Tuning a minibinder against a DUF6884 domain-containing protein

The starting design was a 76-residue minibinder that rested its second and third helices against a DUF6884 domain-containing protein. All structures here were modelled, and each change's effect on binding was computed rather than measured.

Target sequence: MLRKRIALVTACGNKKEETPQKAWKLYKSARVRHLYRRSKELNLPFFIISAKYGLISADEVIEPYNAVMTDEKCEELKEKILSKLKDFDVIIYYRGGARKTYLDCISEVAKELGKELIVFGYGNMGDIGKLADILEEYGER

Starting binder: DLPKEAFEDLLENYLPDEDFDEKFLTYIYENFAEDISNFFEDEENVSEEEFEEAYEEFMKGIASLIREIYKDYLKQ

Computed backbone of the complex, before any changes:
């Protein structure tokens, strides 16, 4: 079986540190920081969908900003997001406590690219421990 | 105050078997207040039945994340 290329994605947080730093630390979000730790344990590429920068690597250094995702901002950032996601076959999106507009945005892009989108962190798929199980279905960690 | 009331519900009804110390309780309150506010904003205009279903699922998801964070906390 061919190995699937899998990206882990979550939304940014609204509260941010005051100085430029890696995206995973910039956001004052237990969700983002915990997912970063899990991504390193699982050797899984981890990206954050940002209302300013589009889809960015969690390790990318960025400046603080004040913006929340809207349909208009998603459209403005669409080409950047598409360009990043083309490299992956499956997108695993952790929703958790992020605004729905970020999910709407990643959903539109995944649909446009014909990529598989798996959403967890809400409802029956709310258990973050499911991430390892999801990865096992696609043959790699 | 909705965030505090929801936070108390989270602890009492979705994390009842956990014995969190004061430091960890402060951490989860500070780090999940935004998530709770986001939920109420996103579900502001839904029916009461839809809200109750979403609330239950949201709370289960947040509780699961808190349990995983607590495991890491205990290893320190």
């Amino acid at each position: 079986m061919l190995r699937k290329r899998i990206a882990l994605v979550t939304a940014c947080g609204n509260k941010k540190e005051e100085t430029p730093q890696k995206a995973w630390k910039l956001y004052k979000s237990a969700r983002v920081r915990h997912l970063y730790r899990r991504s390193k344990e699982l050797n899984l590429p981890f990206f954050i969908i940002s209302a300013k920068y589009g889809l960015i690597s969690a390790d990318e250094v960025i400046e603080p900003y004040n913006a929340v995702m809207t349909d208009e901002k998603c459209e403005e950032l669409k080409e950047k997001i598409l360009s990043k996601l083309k490299d992956f076959d499956v997108i695993i999106y952790y929703r958790g406590g992020a605004r729905k507009t970020y999910l709407d945005c990643i959903s539109e892009v995944a649909k446009e690219l014909g990529k598989e989108l798996i959403v967890f962190g809400y409802g029956n798929m709310g258990d973050i421990g499911k991430l390892a199980d999801i990865l096992e279905e696609y043959g790699e960690r | 105050d909705l965030p505090k009331e929801a936070f108390e519900d989270l602890l009492e009804n979705y994390l009842p078997d956990e014995d969190f110390d004061e430091k960890f309780l402060t951490y989860i309150y500070e780090n999940f207040a935004e998530d709770i506010s986001n939920f109420f904003e996103d579900e502001e205009n839904v029916s009461e039945e839809e809200f109750e279903e979403a609330y239950e699922e949201f709370m289960k998801g947040i509780a699961s994340l808190i349990r995983e964070i607590y495991k890491d906390y205990l290893k320190q």

The binder's helix 2 lay across target Ala30, Asn14 and the loop from Gly97 to Arg99, where binder Glu41 and Asp42 formed salt bridges with the arginine. Binder Phe39 and Phe58 leaned on target Tyr122. Helix 3 ran past target Gly123, Asp127 and Ile128 to a helix bearing His34, Arg37 and Arg38. Each step below modified the current lead, initially this design, and was compared with it.

The first step, D19E with N31E, was predicted to be deleterious. Binder position 19 sat in a loop away from the interface. Glu31 kept the contact with target Ala30 and added a hydrogen bond to its backbone, while binder Tyr27 lost touch with that alanine. The extra bond was not enough, and the lead stayed.

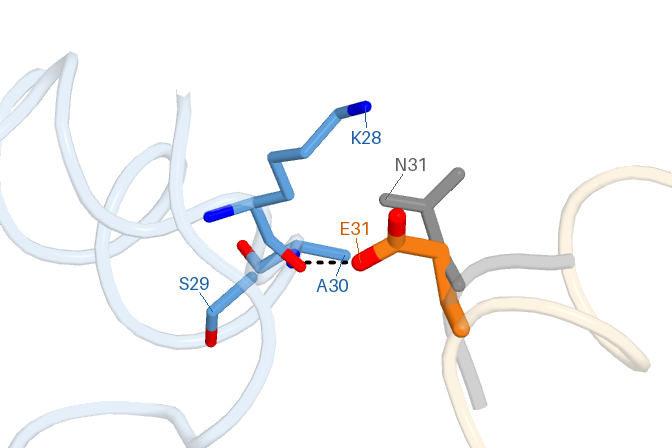
N31E beside target Lys28, Ser29 and Ala30, with the old side chain gray, the new one orange and target residues blue. The close-ups each come from a single predicted structure, whose polar contacts are dashed; the description keeps to bonds found in a majority of the models.

With N31S and E34Y, computed binding went down. Ser31 still touched target Ala30. Tyr34 lay against target Gly13 and Asn14 but lacked the glutamate's hydrogen bond to the Asn14 backbone, suggesting that this loop may prefer a polar partner to a ring. Neither change was kept.

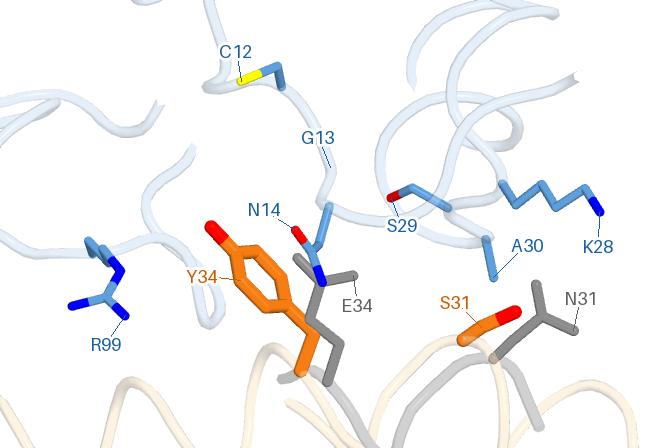
E34Y and N31S near target Gly13, Asn14 and Ala30.

Next, E43D and I62E were predicted to diminish binding and were set aside. Binder Glu43 had only grazed target Arg95 and Tyr122, and the shorter aspartate made no lasting contact. Glu62, like the isoleucine, merely brushed target Gly97. Placing a charge there without a partner may have been costly.

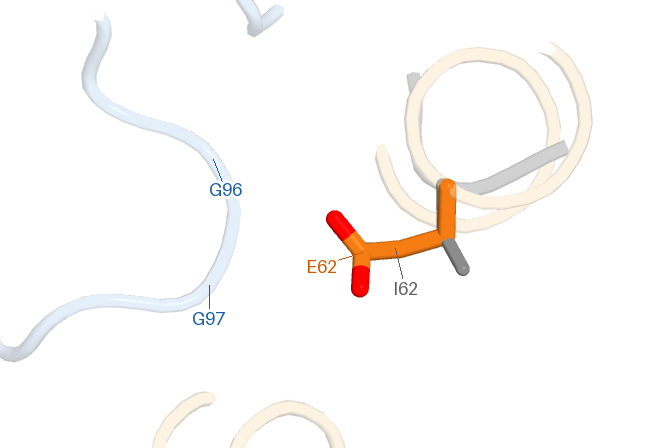
I62E beside target Gly96 and Gly97.

Predicted binding was sharply reduced by E68I with I69M. Binder Glu68 had rested on target Ile128, close to the like charge of Asp127. Ile68 removed that repulsion and settled on target His34, while residue 69 moved from His34 to Ala30. Contacts with target Gly123 and Asp127 were lost elsewhere, so these greasy side chains may have seated helix 3 less well. The lead stood.

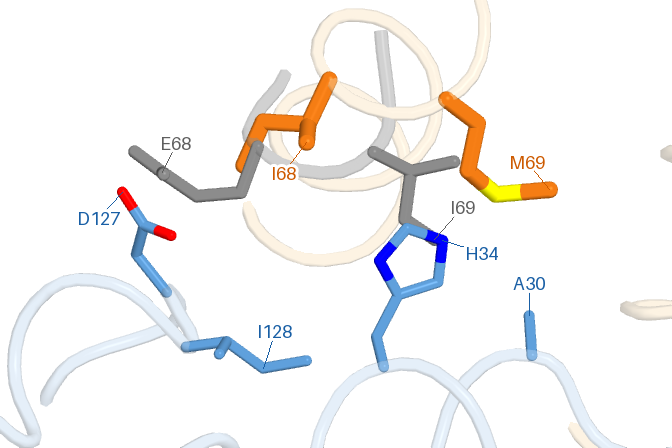
E68I and I69M among target Ala30, His34, Asp127 and Ile128.

The pair E30P and N38A was predicted to be strongly deleterious and was dropped. No reliable binding pose emerged. Binder Glu30 had scarcely touched target Lys15, but proline tends to disrupt a helix. Alanine, for its part, could not reproduce the hydrogen bond from binder Asn38 to the target's Gly97 backbone. Either could have been responsible.

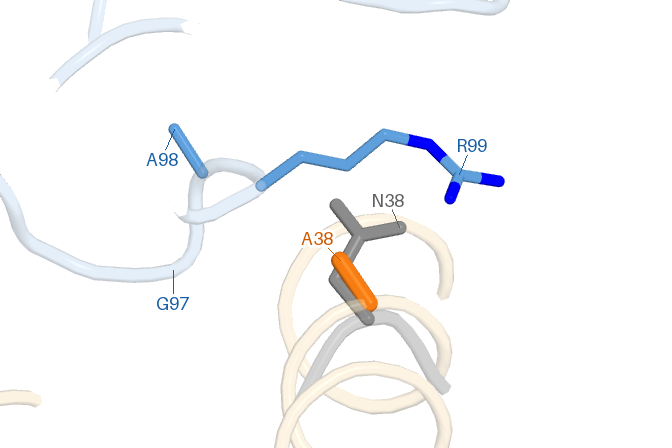
N38A beside target Gly97, Ala98 and Arg99.

After E57Y and F58I, computed binding fell steeply. Tyr57 lay on target Gly123 and Asn124 without the earlier backbone bond to Gly123, and Ile58 still met Tyr122. The whole binder shifted, however, and its Asp42 let go of target Lys100, so the cost may have arisen far from the changes. Both were discarded.

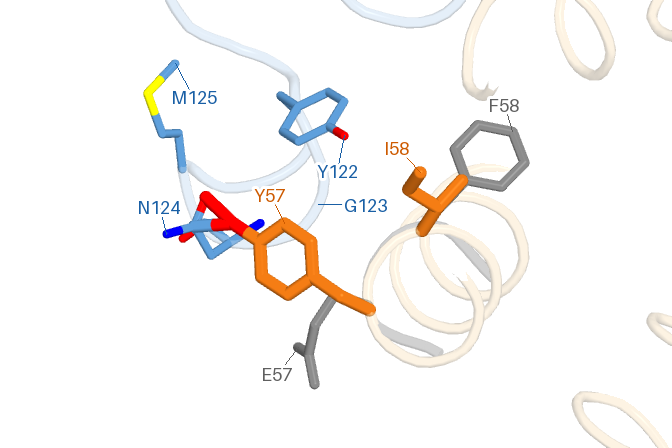
E57Y and F58I near target Tyr122, Gly123 and Asn124, with the old binder laid onto the new pose.

V46A with E68D was predicted to be beneficial. Binder position 46, in a loop, made no steady target contact either way. Asp68 kept the contact with target Ile128, escaped the repulsion from Asp127, and gained a hydrogen bond to His34 and a salt bridge with Arg38. Shortening the acid apparently put its charge among better partners, although the change was not tested alone. This design became the current lead.

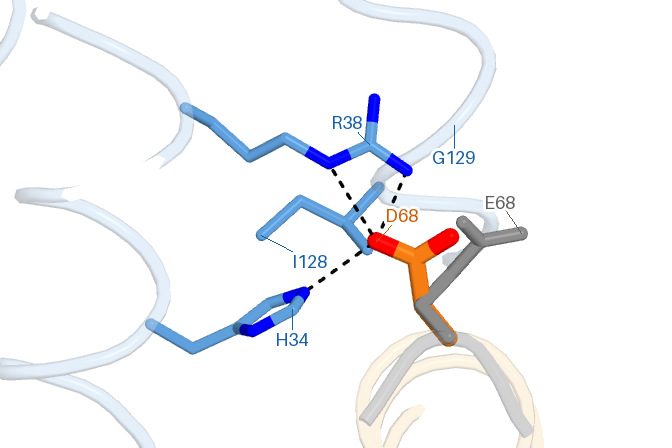
E68D beside target His34, Arg38 and Ile128.

The step combining E57N and F58Y reduced predicted binding and was not retained. Asn57 preserved the glutamate's contacts with target Tyr122 and Gly123. Tyr58 left Tyr122 for target Gly97, and binder Asn38 lost its hydrogen bond to that glycine. The added hydroxyl may have disturbed this corner.

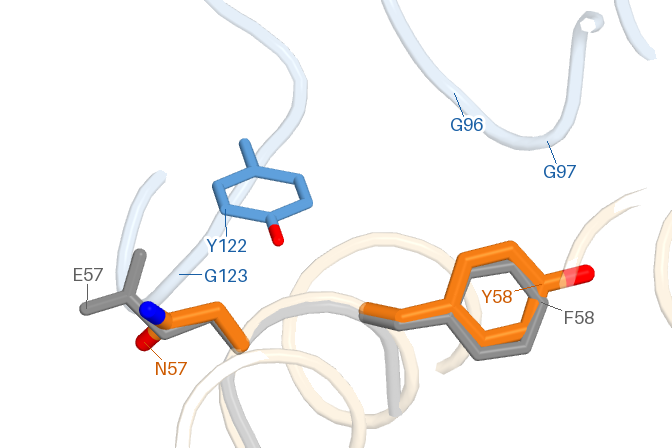
E57N and F58Y near target Gly97, Tyr122 and Gly123.

D35T and E43Q were predicted to diminish binding greatly, and the lead held. The complex could no longer be modelled with confidence. Binder Asp35 had rested on target Gly97 and, in some variants, paired with Arg31, while Glu43 grazed Arg95. Removing both negative charges plausibly weakened attraction to this basic surface.

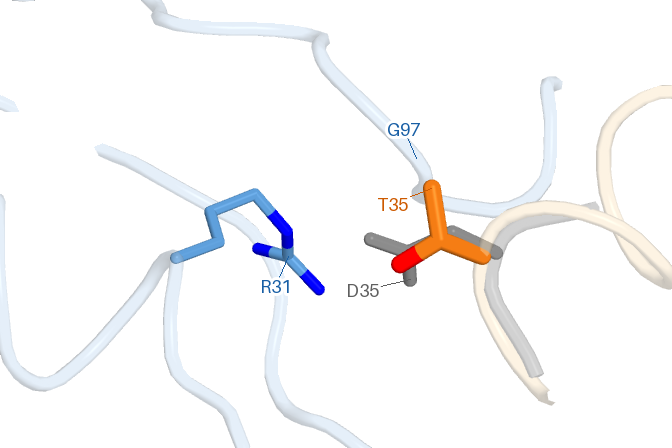
D35T beside target Arg31 and Gly97.

With N31H and I36V, computed binding went up. Binder Asn31 had by now been hydrogen bonding to the backbone of target Ala30. His31 bonded to the Lys28 backbone instead and lay against both residues, while position 36 stayed off the interface. A polar ring may cover this stretch better than asparagine, glutamate or serine. Both changes entered the current lead.

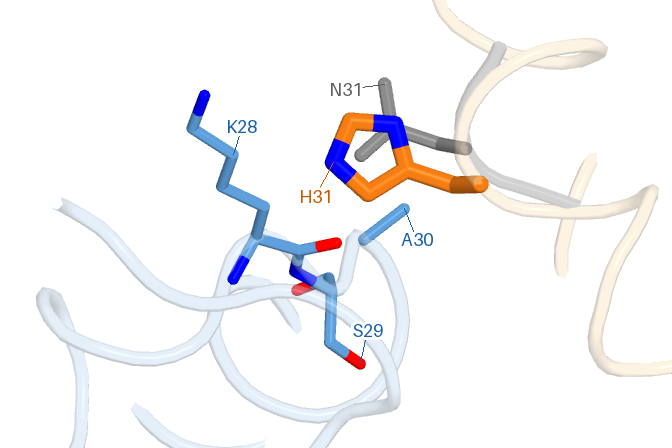
N31H against target Lys28, Ser29 and Ala30.

K60S with G61Y was predicted to be highly deleterious. Ser60 gained a hydrogen bond to the target's Gly123 backbone. Where binder Gly61 had only skimmed the surface, Tyr61 pressed against target Tyr94, Gly96, Gly97 and Gly121. The added contacts do not explain the loss, though a large ring might crowd so close an approach. The pair was rejected.

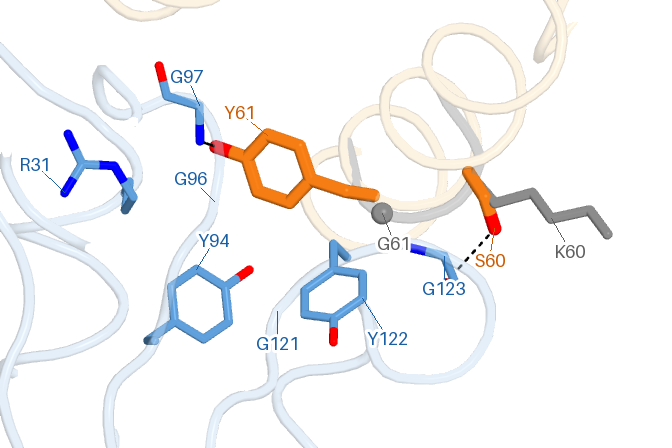
G61Y and K60S near target Tyr94, Gly97, Gly121 and Gly123.

Computed binding dropped heavily with D35H and I69Y, which were not carried forward. No dependable pose remained to inspect. The changes put bulky rings where binder Asp35 had met target Gly97 and binder Ile69 had met target His34. Crowding or the lost negative charge could account for the result.

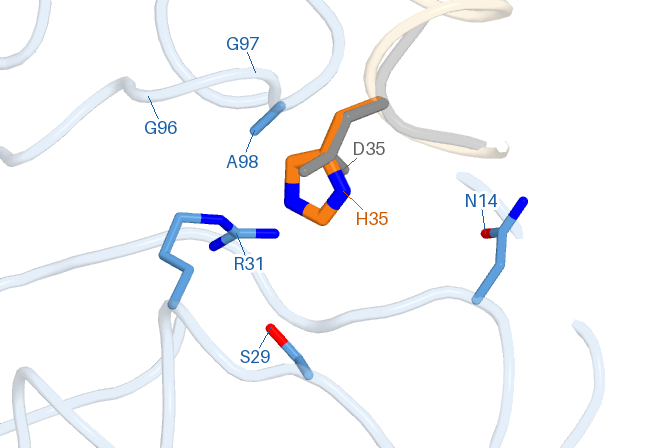
D35H near target Arg31, Gly96 and Gly97.

N38W and D72H together greatly reduced predicted binding. Trp38 spread over target Gly13, Asn14, Ala98, Arg99 and Tyr102 but gave up the hydrogen bond to Gly97. His72 traded a salt bridge with target Arg38 for a hydrogen bond to target Glu41. Broader contact seemingly did not repay the polar interactions lost, and the lead remained.

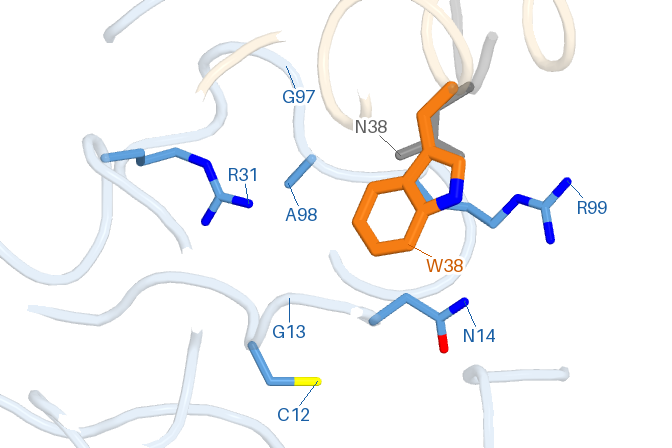
N38W among target Asn14, Gly97, Ala98 and Arg99.

For E57Y with D68L, computed binding went down a long way. Tyr57 touched only target Gly123. Leu68 retained target Ile128 but lost the aspartate's bonds to His34 and Arg38. As with isoleucine earlier, a hydrophobic residue here seemed a poor match for its polar surroundings, though Tyr57 may have shared the cost. Neither was adopted.

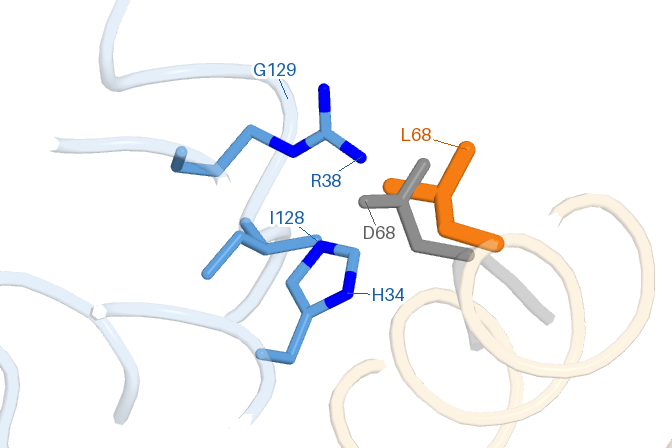
D68L beside target His34, Arg38 and Ile128.

Pairing N38S with E57Y was predicted to be deleterious, leaving the lead in place. This time Tyr57 kept the glutamate's contacts. Ser38 still touched target Arg99 but no longer bonded to Gly97, and binder Asp42 lost its salt bridge with Arg99. Serine may be too short to do the asparagine's work.

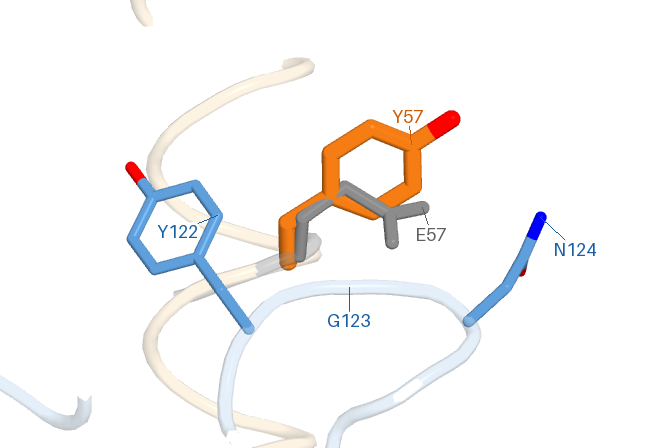
E57Y beside target Tyr122, Gly123 and Asn124.

F58Y and K60Y were predicted to diminish binding and were left behind. Tyr58 now touched both target Gly97 and Tyr122, while Tyr60, replacing a lysine with no steady contact, only grazed Gly123 and Gly126. The contacts offer no clear reason for the decline.

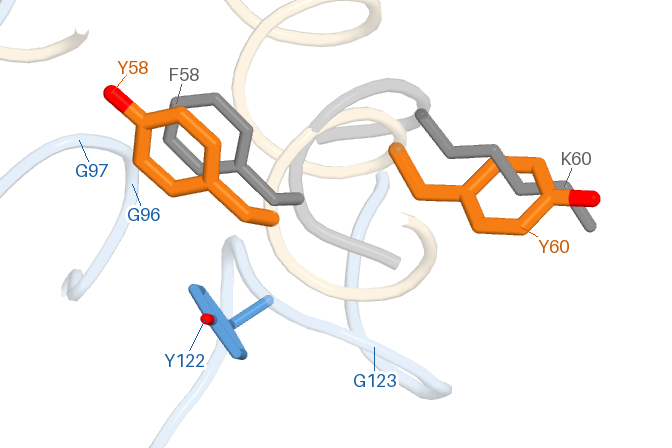
F58Y and K60Y near target Gly97, Tyr122 and Gly123.

Predicted binding was reduced by E57D with G61Q, so the lead continued. Asp57 lost the backbone bond to target Gly123. Gln61 hydrogen bonded to target Tyr94 and filled space beside Gly121 and Gly126, but binder Ser64 no longer nestled against target Asp127. A side chain at 61 may push helix 3 outward.

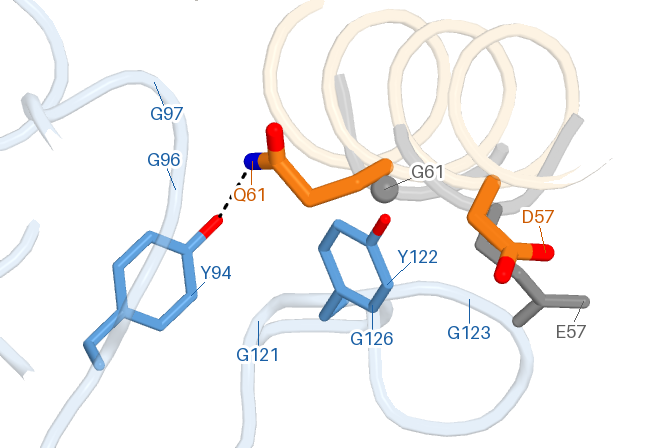
G61Q and E57D near target Tyr94, Gly121, Gly123 and Gly126.

F32M with Y55R was predicted to boost binding. In the current lead, binder Phe32 had lost its original contact with target Ala30, and the flexible methionine restored it. Position 55 stayed clear of the target. Binder Asp35 gained a salt bridge with target Arg31 and binder Asn38 a hydrogen bond to Arg99, while binder Asp42's bridge to Arg99 and Glu57's backbone bond to Gly123 disappeared. Helix 2 may have settled more favorably, and both changes were carried forward.

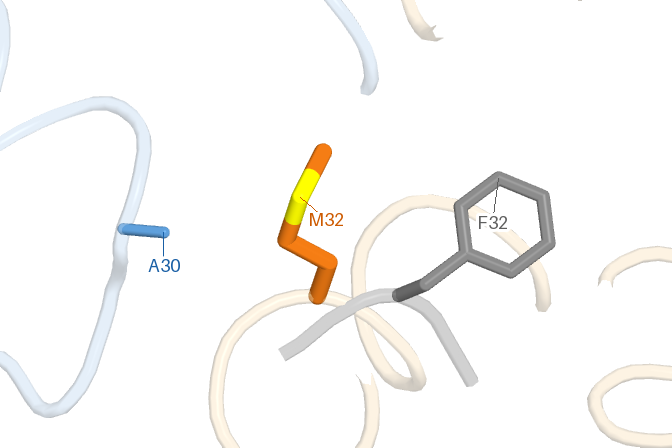
F32M beside target Ala30.

With K23E and K60E, computed binding went down. Neither binder lysine had steadily touched the target, and of the glutamates only Glu60 brushed it, at Gly123. Binder Met32 left target Ala30, and binder Phe39 and Glu43 left Tyr122, suggesting an indirect effect of the charge reversals. The lead was retained.

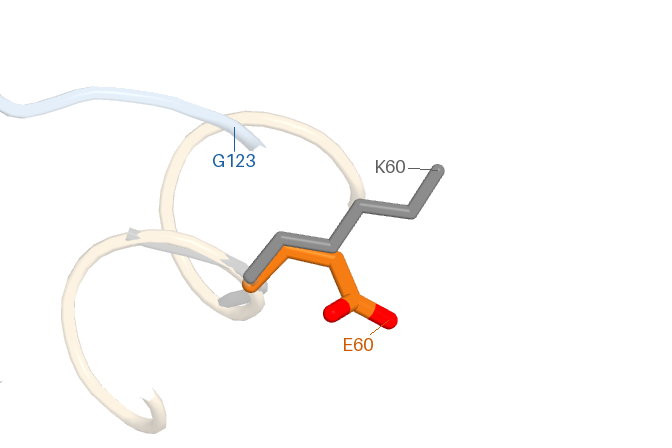
K60E beside target Gly123.

The best design thus carried N31H, F32M, I36V, V46A, Y55R and E68D. Its predicted binding was greatly improved over the start, and its interface was modelled with confidence.

Final binder: DLPKEAFEDLLENYLPDEDFDEKFLTYIYEHMAEDVSNFFEDEENASEEEFEEAREEFMKGIASLIRDIYKDYLKQ

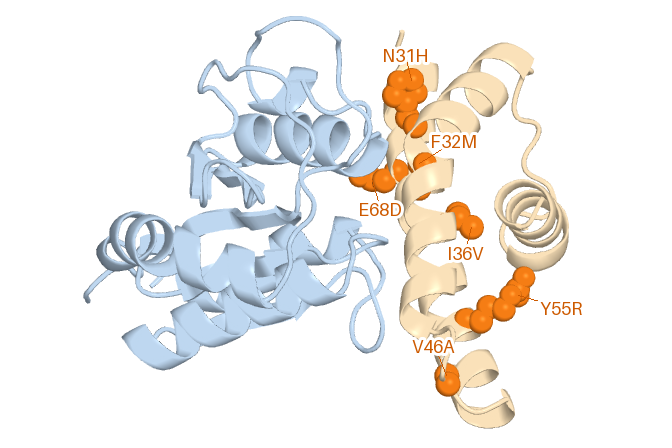
The final complex, with the target pale blue, the binder pale orange and side chains that differ from the start as orange spheres.

Because changes came in pairs, the preferences at single positions remain inferences. The predictions favor a binder that meets this target's arginines with acids: Asp35 for target Arg31, Glu41 for Arg99, Asp68 for Arg38 and His34, and Asp72 for Arg37 and Arg38. Along helix 2 they favor a polar ring at 31 and a flexible hydrophobic residue at 32 over target Ala30, with Glu34 bonding to the target's Asn14 backbone, Asn38 to Arg99 and Asp42 to the Lys100 backbone. Binder Phe39 and Phe58 supply aromatic packing on target Tyr122, and Leu65 and Ile69 cover target His34. Glu57, Gly61 and Ser64 suit the close passage of helix 3 along the target from Gly123 to Ile128.

The predictions disfavor hydrophobic residues at binder position 68, added bulk at 61, proline within helix 2 and the replacements tried for Asp35, Asn38, Glu57 and Phe58. Across this surface, they generally favor well-placed charges and hydrogen bonds over larger side chains that simply touch more of the target.